Lecture notes: a strand-pairing minibinder on the clock protein KaiB

The target is KaiB from Myxococcia, a member of a family best known from the circadian clock of cyanobacteria. The chain used here may be one domain of the full protein.

Target sequence: MANRYELELFVVGHSAKAERAESNLRRLCEARLAGRYDLRVTDVLEDAEAAEEANIIATPTLLRRAPLPVRMVVGDLSHRGALLRGLGLEDSDSDGDGDGDSDEVCSDE

The binder is a small designed protein of helices and strands.

Starting binder sequence: SLSKKEFKILFKSISSSIQQSNSDEEKMLLAKILAYLIEEYDDEEDEEEFFIEFQAGNITILFIASAN

Folding the sequences together gives this model.
């Protein structure tokens, strides 16, 4: 299997906003990238040097270190659509589906 | 706090400035301002998604704002 996602989520402390972003991201990664991702959550209050080295300009920020090119997603990460767009996994057909086969059968499962 | 109209005007203006810039340093400064703008708007009702994608150095940066 080819593409492994290397992801880092930068947050400040344990705000509700930070927790929601992390929770949504973990769920999305398990749903779409199971077995194909590594996620690190970095609290800027605990590791400001990491945030400076990554040029983090706001939190929460999702940094996709792999696959290339490096992508930084800033802003409202509380929505699944934002995360999908940021990861390059738009809702329709990134990688698994092969495309338009399954009718609706998988919906109940 | 910002109205939706004010947010749209500022988001588009700052985004245009980022897209026209030839300086990664200027782009990142403008991006910091945009991040602040998104934070100030965050309390509006969920209406329309605003986004801009641009490159600074070897990084592709995507900003996303929505009402919720």
């Amino acid at each position: 299997m080819a593409n492994r996602y290397e992801l880092e989520l930068f947050v400040v402390g344990h705000s509700a906003k930070a927790e929601r972003a992390e929770s949504n991201l973990r769920r999305l990664c398990e749903a779409r990238l199971a077995g194909r991702y590594d996620l690190r959550v970095t609290d800027v209050l605990e590791d400001a040097e990491a945030a400076e080295e990554a040029n983090i300009i706001a939190t929460p920020t999702l940094l996709r270190r792999a696959p290339l090119p490096v992508r930084m997603v800033v802003g409202d990460l509380s929505h699944r659509g934002a995360l999908l767009r940021g990861l390059g996994l738009e809702d329709s057909d990134s990688d698994g589906d092969g495309d338009g086969d399954s009718d609706e059968v998988c919906s109940d499962e | 706090s910002l109205s939706k109209k004010e947010f749209k005007i500022l988001f588009k203006s700052i985004s245009s400035s980022i897209q026209q810039s030839n300086s990664d340093e200027e782009k990142m400064l403008l991006a910091k301002i945009l991040a602040y703008l998104i934070e100030e708007y965050d309390d509006e009702e969920d209406e329309e998604e605003f986004f801009i994608e641009f490159q600074a150095g070897n990084i592709t940066i995507l900003f996303i704002a929505s009402a919720n």

The site centers on one target strand, Arg71 to Val74. Loops flank it, carrying Ile57, Pro69, Val70, Asp76 and His79, and helices add Lys17, Arg20, Ala82 and Arg85. The surface is therefore mixed: an apolar strip with positive charges around it. In the starting model, the binder's second strand lies along the target strand, and the backbones of Thr60, Leu62 and Ile64 hydrogen-bond to it. On the binder's first strand, Glu49 and Glu53 form salt bridges with the target's Arg85 and Arg71.

Structures and outcomes alike are computed, and no experiment has confirmed them. Each mutant below is compared with the baseline, meaning the best design so far.

1. The first mutation is Ala56 to Asp, near the end of the binder's first strand. With it in place, the binder is predicted to bind the target less readily. Neither the old alanine nor the new aspartate has a lasting contact with the target, so the contacts do not explain the loss. The starting design remains the baseline.

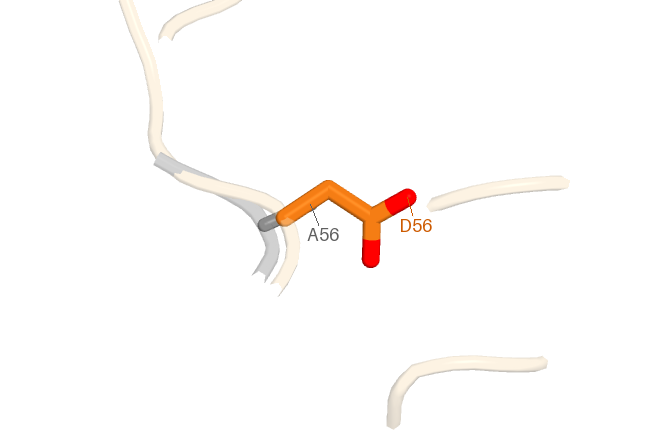
Ala56 to Asp, with the old side chain in gray and the new one in orange; no target residue, which would be blue, is close enough to be drawn. Each close-up shows one of several predicted models, with close polar atoms joined by dashes; the discussion ignores those that don't recur across predictions.

2. This mutant combines Gln19 to Leu in helix 1, Asp42 to Gly in a loop, Phe51 to Ser in strand 1 and Thr60 to Ile in strand 2. What happens to predicted binding with these four is that it goes up. Position 19 has no target contact before or after. Asp42 gives up a slight contact with the target's Lys17, and Phe51 gives up its packing against Arg85. Thr60 lay against Arg71; Ile60 covers both Pro69 and Arg71 and keeps the backbone hydrogen bonds to Val70 and Met72. The larger, apolar isoleucine probably suits Pro69 better, but the four mutations are not separated. This mutant becomes the baseline.

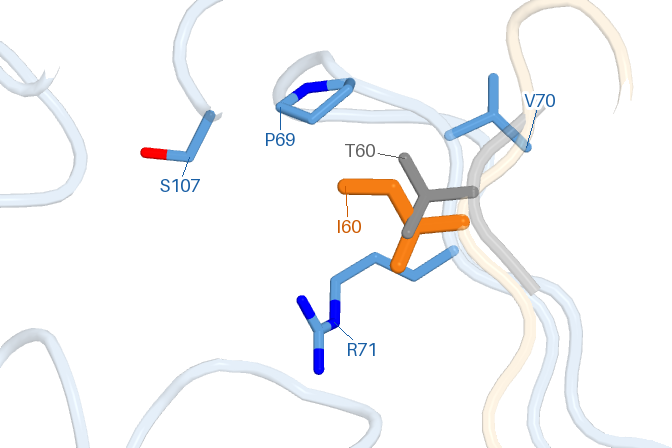
Thr60 to Ile, with the target's Pro69, Val70, Arg71 and Ser107.

3. The mutations are Glu39 to Trp in helix 2 and Phe63 to Leu in strand 2. Carrying them, the binder forms a modelled interaction with the target that is far weaker than that of the baseline. In the baseline, Glu39 makes a salt bridge with the target's Lys17, and Phe63 packs against Ile57 and Val74. For the mutant, the model finds no placement it can trust, so there are no new contacts to read. Tryptophan has no charge to offer Lys17, which may contribute, but the pair cannot be divided. The baseline is unchanged.

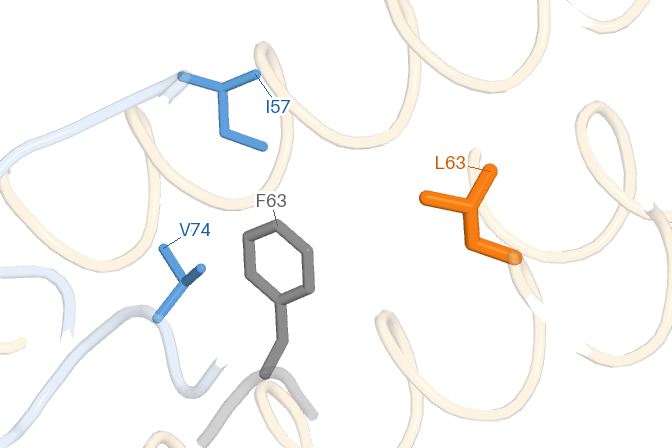
Phe63 to Leu, laid onto the earlier design's pose, with the target's Ile57 and Val74.

4. The mutations are Glu49 to Ile in strand 1 and Phe63 to Ile in strand 2. With both in place, the binder is predicted to bind the target more readily. Glu49 loses its salt bridge with the target's Arg85, and Ile49 packs against His79 instead. At position 63, packing against Ile57 and Val74 shrinks to a light contact with Val74. Elsewhere, the binder's Ile64 now reaches Val73, and Ser66 adds a hydrogen bond to His79. These gains may outweigh the lost charge pair, though neither mutation can be credited alone. This mutant becomes the baseline.

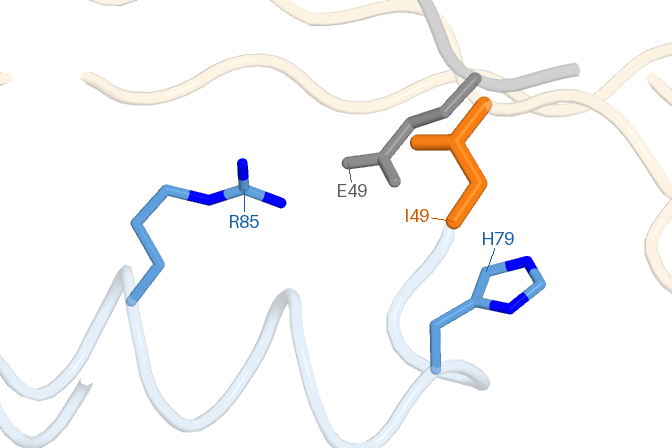
Glu49 to Ile, with the target's His79 and Arg85.

5. The mutations are Asn58 to Tyr, in the loop before strand 2, and Ile64 to Leu within that strand. What happens to predicted binding with this pair is that it falls sharply. Asn58 only grazes the target's Pro69 and Val70. Ile64 does much more: it packs against Val73 and Ala82, while its backbone hydrogen-bonds to Val74 and Asp76. The mutant yields no reliable pose. Tyrosine's bulk at a lightly touching position is one possible cause, but the leucine is not cleared. The baseline stands.

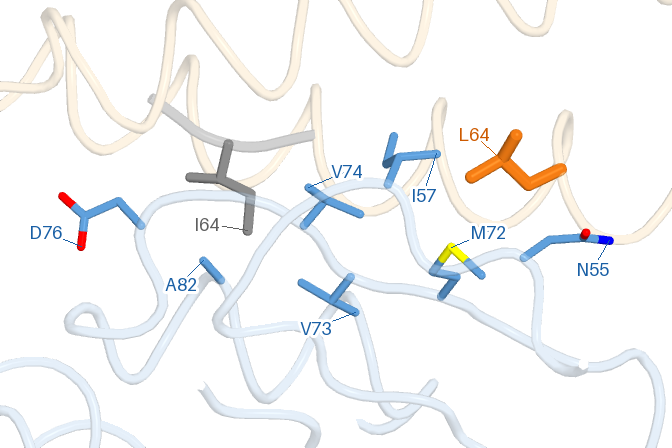
Ile64 to Leu, laid onto the earlier design's pose, with the target's Asn55, Ile57, Met72, Val73, Val74, Asp76 and Ala82.

6. Four mutations come together: Glu40 to Lys in helix 2, Asp46 to Gly in a loop, and Ile60 to Pro and Leu62 to Asn in strand 2. Carrying them, the binder forms a modelled interaction with the target that roughly matches that of the baseline. Position 40 touches nothing on the target, and position 46 keeps a faint contact with His79. Pro60 retains packing against Arg71 but loses Pro69 and the backbone hydrogen bond to Val70. Asn62 keeps its backbone bonds to Met72 and Val74, and its side chain moves from Arg85 to Gly86. The binder's Ile59 also gains packing against Arg71, which may offset part of the loss. The baseline does not change.

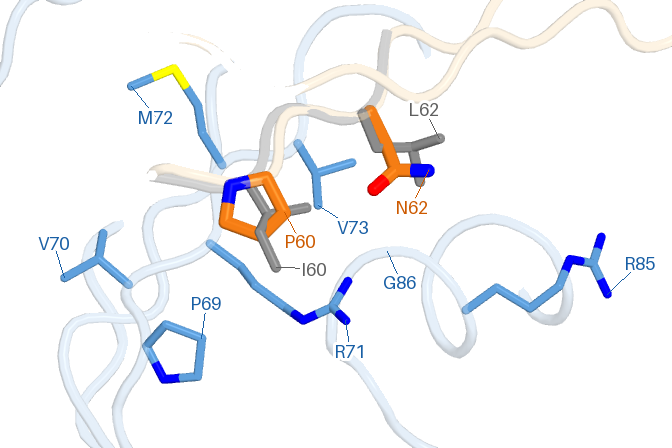
Ile60 to Pro and Leu62 to Asn, with the target's Pro69, Val70, Arg71, Met72, Val73, Arg85 and Gly86.

7. The single mutation is Ile59 to Thr, at the start of strand 2. With it, the binder is predicted to bind the target about as before. Both side chains pack against the target's Val70, which probably explains why so little changes. Around them, the binder's Ile38 gains contact with Gly75, while Ser66 loses its hydrogen bond to His79. The baseline is kept.

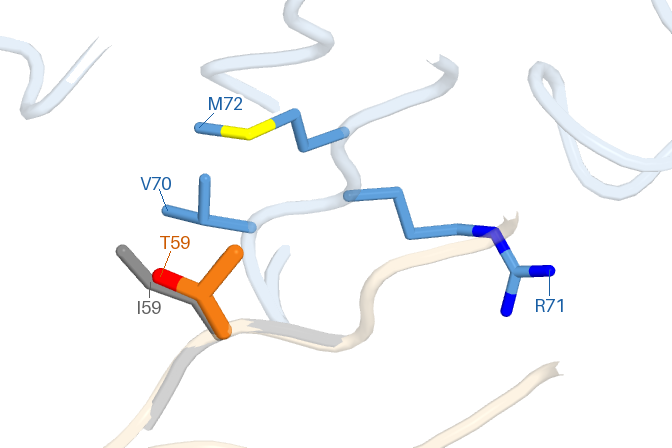
Ile59 to Thr, with the target's Val70, Arg71 and Met72.

8. This mutant carries Asp46 to Gly, Ala56 to Asn, Ile59 to Thr and Leu62 to Phe. What happens to predicted binding with the four is that it goes down by a large margin. The binder shifts on the target. Leu62 had backbone hydrogen bonds to Met72 and Val74 and packed against Arg85; Phe62 has none of these and sits against Ile57 and Val74. The binder's Glu44 loses its salt bridge with Arg20, and Ile60 leaves Pro69 for Met72. Since Ile59 to Thr alone is neutral, the larger aromatic ring at 62 is a plausible cause, but Asn56 and Gly46 are also present. The baseline holds.

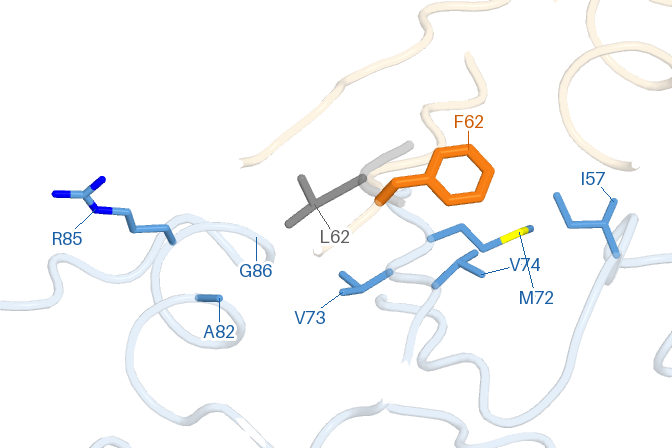
Leu62 to Phe, with the target's Ile57, Met72, Val73, Val74, Ala82, Arg85 and Gly86.

9. The mutation is Asn58 to Asp, in the loop before strand 2. Carrying it, the binder forms a modelled interaction with the target that matches that of the baseline, near enough. Asparagine and aspartate are similar in size, and each only skims the target's Pro69 and Val70. The added negative charge seems to matter little there. The baseline remains in place.

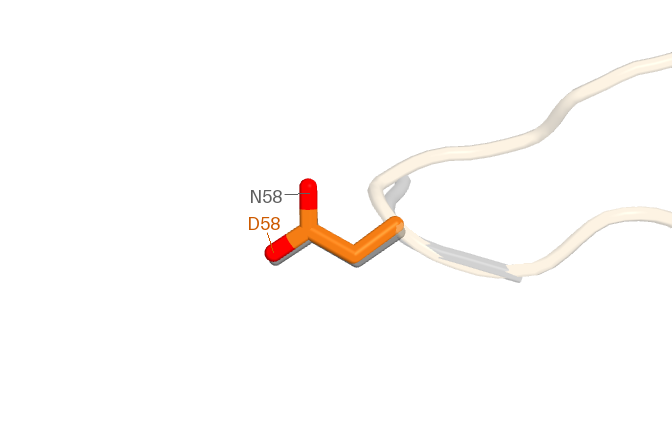
Asn58 to Asp, with no target residue close enough to be drawn.

10. The mutations are Ala35 to Met in helix 2, Glu53 to Asp in strand 1, and Leu62 to Phe and Ser66 to Thr in strand 2. With all four, the binder is predicted to bind the target less readily. Met35 packs more fully against Ile57, Ala58 and Val74, and Phe62 keeps its backbone bonds while adding Val73 and Ala82. Thr66 keeps the hydrogen bonds to Asp76 and His79. Against this, Asp53 no longer reaches Arg71, and the binder's Glu44 loses Arg20. Losing two salt bridges may outweigh the extra packing. The baseline is not replaced.

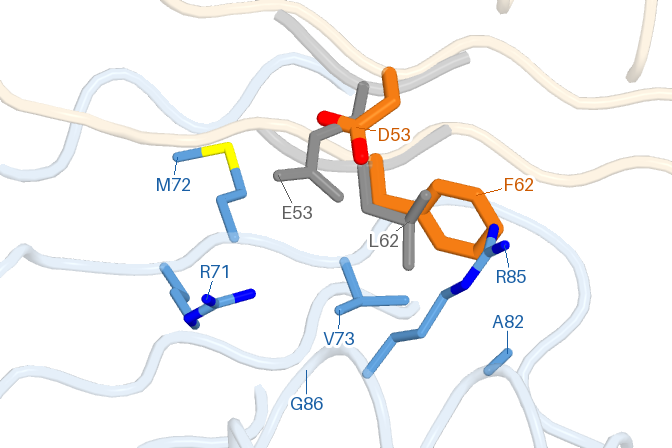
Leu62 to Phe and Glu53 to Asp, with the target's Arg71, Met72, Val73, Ala82, Arg85 and Gly86.

11. The mutations are Ala31 to Gly in helix 2, Glu44 to Leu in a loop, Glu53 to Asp in strand 1 and Ile60 to Val in strand 2. What happens to predicted binding with this set is that it goes down. Gly31 still only grazes the target's Ile57. Leu44 loses both the packing against Lys17 and the salt bridge with Arg20, and Asp53 loses Arg71. Val60 keeps Pro69 and its backbone bonds but no longer covers Arg71. The missing negative charges opposite two arginines are a likely part of the cause. The baseline is retained.

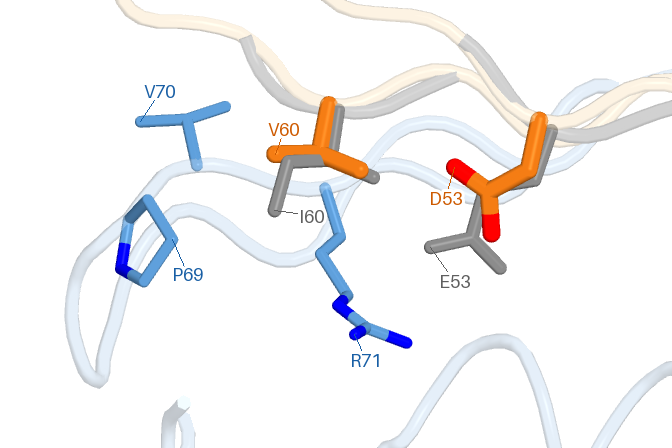
Ile60 to Val and Glu53 to Asp, with the target's Pro69, Val70 and Arg71.

12. The mutations are Glu39 to Asp in helix 2, and Ile60 to Ala, Ile61 to Phe and Ile64 to Val in strand 2. Carrying them, the binder forms a modelled interaction with the target that is weaker than that of the baseline. Asp39 keeps the salt bridge with Lys17, and Phe61 still packs against Met72. Ala60 keeps its backbone bonds but loses the side-chain cover over Pro69 and Arg71, while Val64 keeps Ala82 and loses Val73. Smaller apolar side chains at 60 and 64 probably cost contact. The baseline stays.

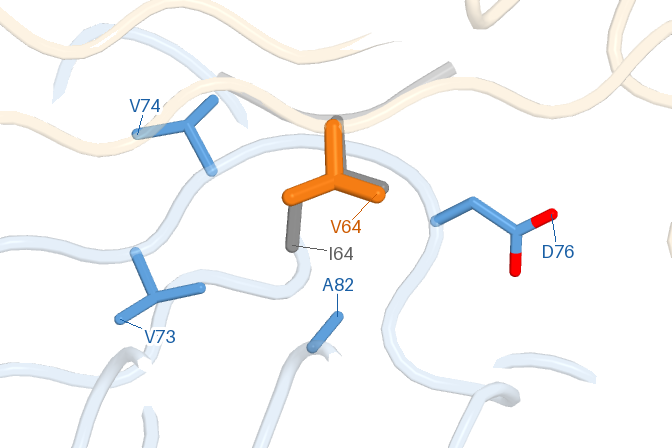
Ile64 to Val, with the target's Val73, Val74, Asp76 and Ala82.

13. The single mutation is Ala31 to Arg, in helix 2. With it, the binder is predicted to bind the target far less readily. Ala31 sits lightly beside the target's Ile57. With arginine, the model gives no dependable pose. A long, charged side chain is probably a poor neighbor for apolar Ile57. The baseline is untouched.

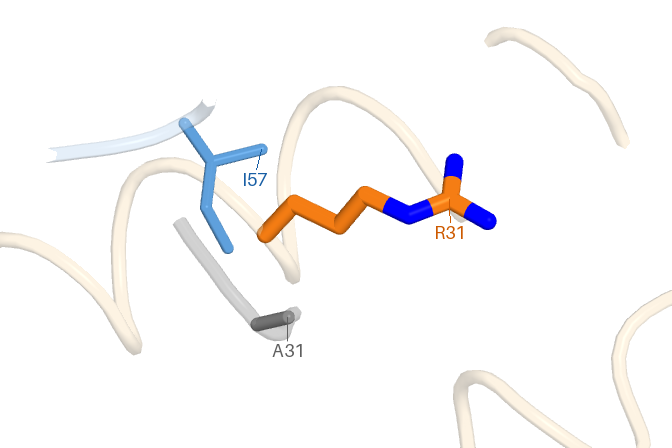
Ala31 to Arg, laid onto the earlier design's pose, with the target's Ile57.

14. The mutations are Ile9 to Glu in helix 1, Asn22 to Lys in a loop, and Ile60 to Pro and Leu62 to Asn in strand 2. What happens to predicted binding with these is that it drops heavily. Pro60 and Asn62 make the same contacts as in trial 6, where they came with other partners and binding held level. Positions 9 and 22 touch nothing on the target, yet the binder's pose shifts. The listed contacts do not explain the fall. The baseline carries on.

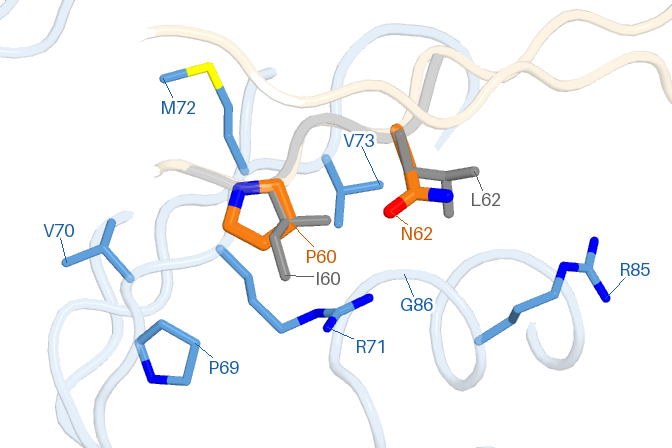
Ile60 to Pro and Leu62 to Asn, with the target's Pro69, Val70, Arg71, Met72, Val73, Arg85 and Gly86.

15. The mutations are Glu44 to Leu in a loop, Glu53 to Asp in strand 1, and Ile59 to Met and Leu62 to Trp in strand 2. Carrying them, the binder forms a modelled interaction with the target that is much weaker than that of the baseline. Met59 adds Met72 to its packing against Val70, and Trp62 spreads over Val73, Arg85 and Gly86. But the salt bridges to Arg20 and Arg71 vanish, and the pose shifts. As in trial 11, losing both charge pairs probably hurts, though Trp62 may share the blame. The baseline is as before.

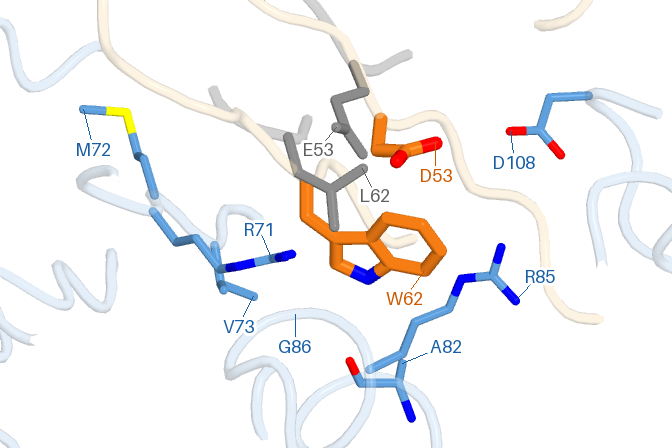
Leu62 to Trp and Glu53 to Asp, with the target's Arg71, Met72, Val73, Ala82, Arg85, Gly86 and Asp108.

16. The single mutation is Asp46 to Gly, in the loop before strand 1. With it, the binder is predicted to bind the target more readily. Asp46 makes only a slight contact with the target's His79, and Gly46 makes none. Losing so small a contact does not explain a gain, so the cause stays open. This mutant becomes the baseline.

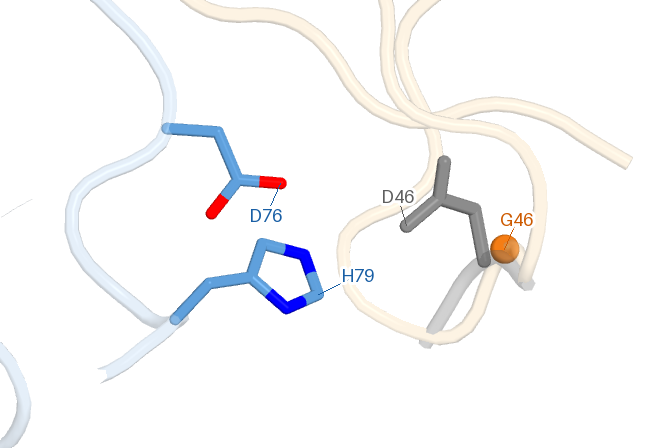
Asp46 to Gly, with the target's Asp76 and His79.

17. The mutations are Ala31 to Met in helix 2 and Ile64 to His in strand 2. What happens to predicted binding with them is that it goes down a long way. Met31 packs against the target's Ile57. His64 keeps the backbone bonds to Val74 and Asp76 and still meets Ala82, but it trades Val73 for Asp76 and His79. The binder's Ile49 also loses His79, while Glu48 gains a salt bridge with Arg85. A polar ring probably replaces isoleucine poorly beside Val73, but Met31 is not excluded. The baseline is left alone.

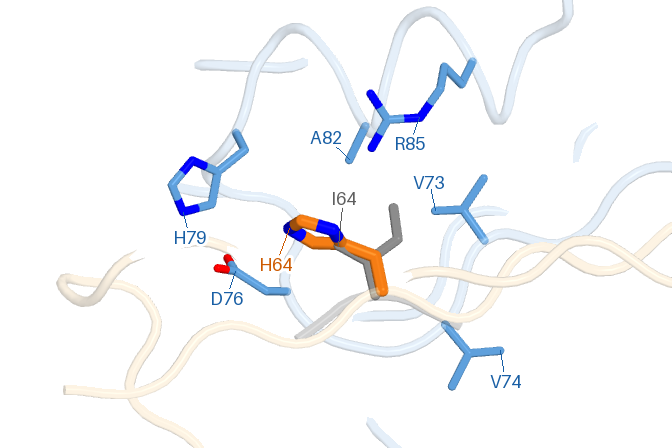
Ile64 to His, with the target's Val73, Val74, Asp76, His79, Ala82 and Arg85.

18. The single mutation is Ile61 to Thr, in the middle of strand 2. Carrying it, the binder forms a modelled interaction with the target that is far weaker than that of the baseline. Ile61 packs against the target's Met72; Thr61 scarcely reaches it. The binder's Leu62 also loses Arg85, and Glu44 moves away from Asp76. Threonine is smaller and more polar than isoleucine, which probably makes it a poor match for Met72. The baseline persists.

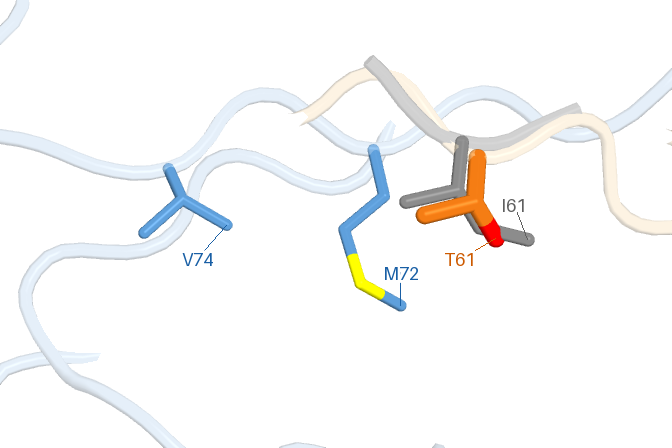
Ile61 to Thr, with the target's Met72 and Val74.

19. The single mutation is Ala35 to Lys, in helix 2. With it, the binder is predicted to bind the target far less readily. Ala35 rests lightly near Ile57, Ala58 and Val74. Lys35 packs against Ala58, but the binder's Lys32 loses Ile57 and Ile61 loses Met72. A long, charged side chain probably disturbs this apolar patch. The baseline is still the mutant from trial 16.

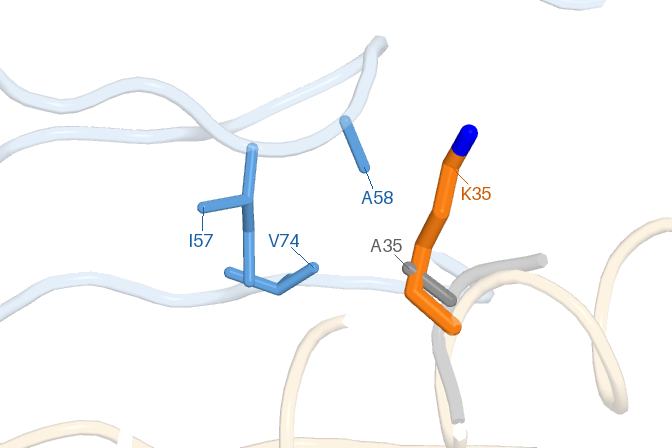
Ala35 to Lys, with the target's Ile57, Ala58 and Val74.

The best design overall is therefore the mutant from trial 16. It carries Leu19, Gly42, Gly46, Ile49, Ser51, Ile60 and Ile63, and its predicted binding is far better than that of the starting design. In its final model, Ser51 also hydrogen-bonds to the target's Arg85.

Final binder sequence: SLSKKEFKILFKSISSSILQSNSDEEKMLLAKILAYLIEEYGDEEGEEIFSIEFQAGNIIILIIASAN

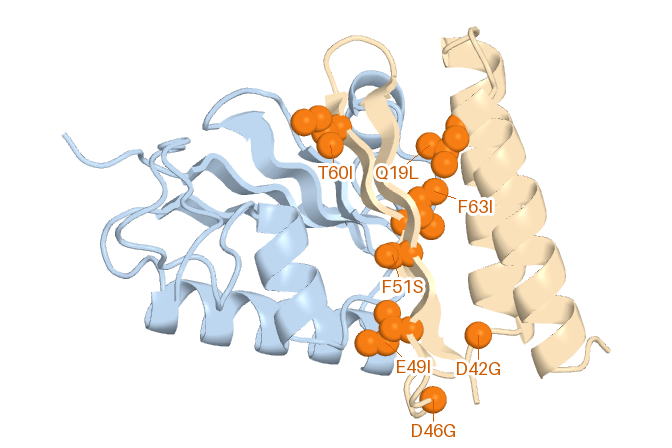
The whole final complex, with the target in pale blue, the binder in pale orange, and the side chains that differ from the start as orange spheres.

What does this target want from a binder? The predictions favor a strand laid along Arg71 to Val74, with backbone hydrogen bonds from positions 60, 62 and 64 and apolar side chains between and around them. Position 61 has the clearest evidence: isoleucine covers Met72, and threonine alone costs a great deal. Isoleucine at 60 reaches both Pro69 and Arg71, and at 64 it reaches Val73 and Ala82. Every replacement tried at 64 loses, though always in company. At 62, leucine is the safe choice; phenylalanine and tryptophan appear only in losing mutants, while asparagine has mixed results.

Around that strip, the predictions favor glutamates facing the positive charges: Glu39 toward Lys17, Glu44 toward Arg20 and Glu53 toward Arg71. Shortening Glu53 to aspartate loses its salt bridge each time, and each of those mutants ranks lower, though other mutations are always present. Glu44 also sits near the target's Asp76, a like charge, so its place is not ideal. Negative charge is not needed everywhere: isoleucine at 49, facing His79, belongs to a favored pair, and glycine at 46 helps by itself.

Where helix 2 passes Ile57, small residues are the safer choice. Arginine at 31 and lysine at 35 are each strongly unfavorable alone, and the methionines tried there occur only in losing mutants. Positions 58 and 59 are more forgiving, since aspartate at 58 and threonine at 59 each leave predicted binding about level. Position 56 is a caution: aspartate there lowers predicted binding without touching the target, so a residue outside the interface can still matter.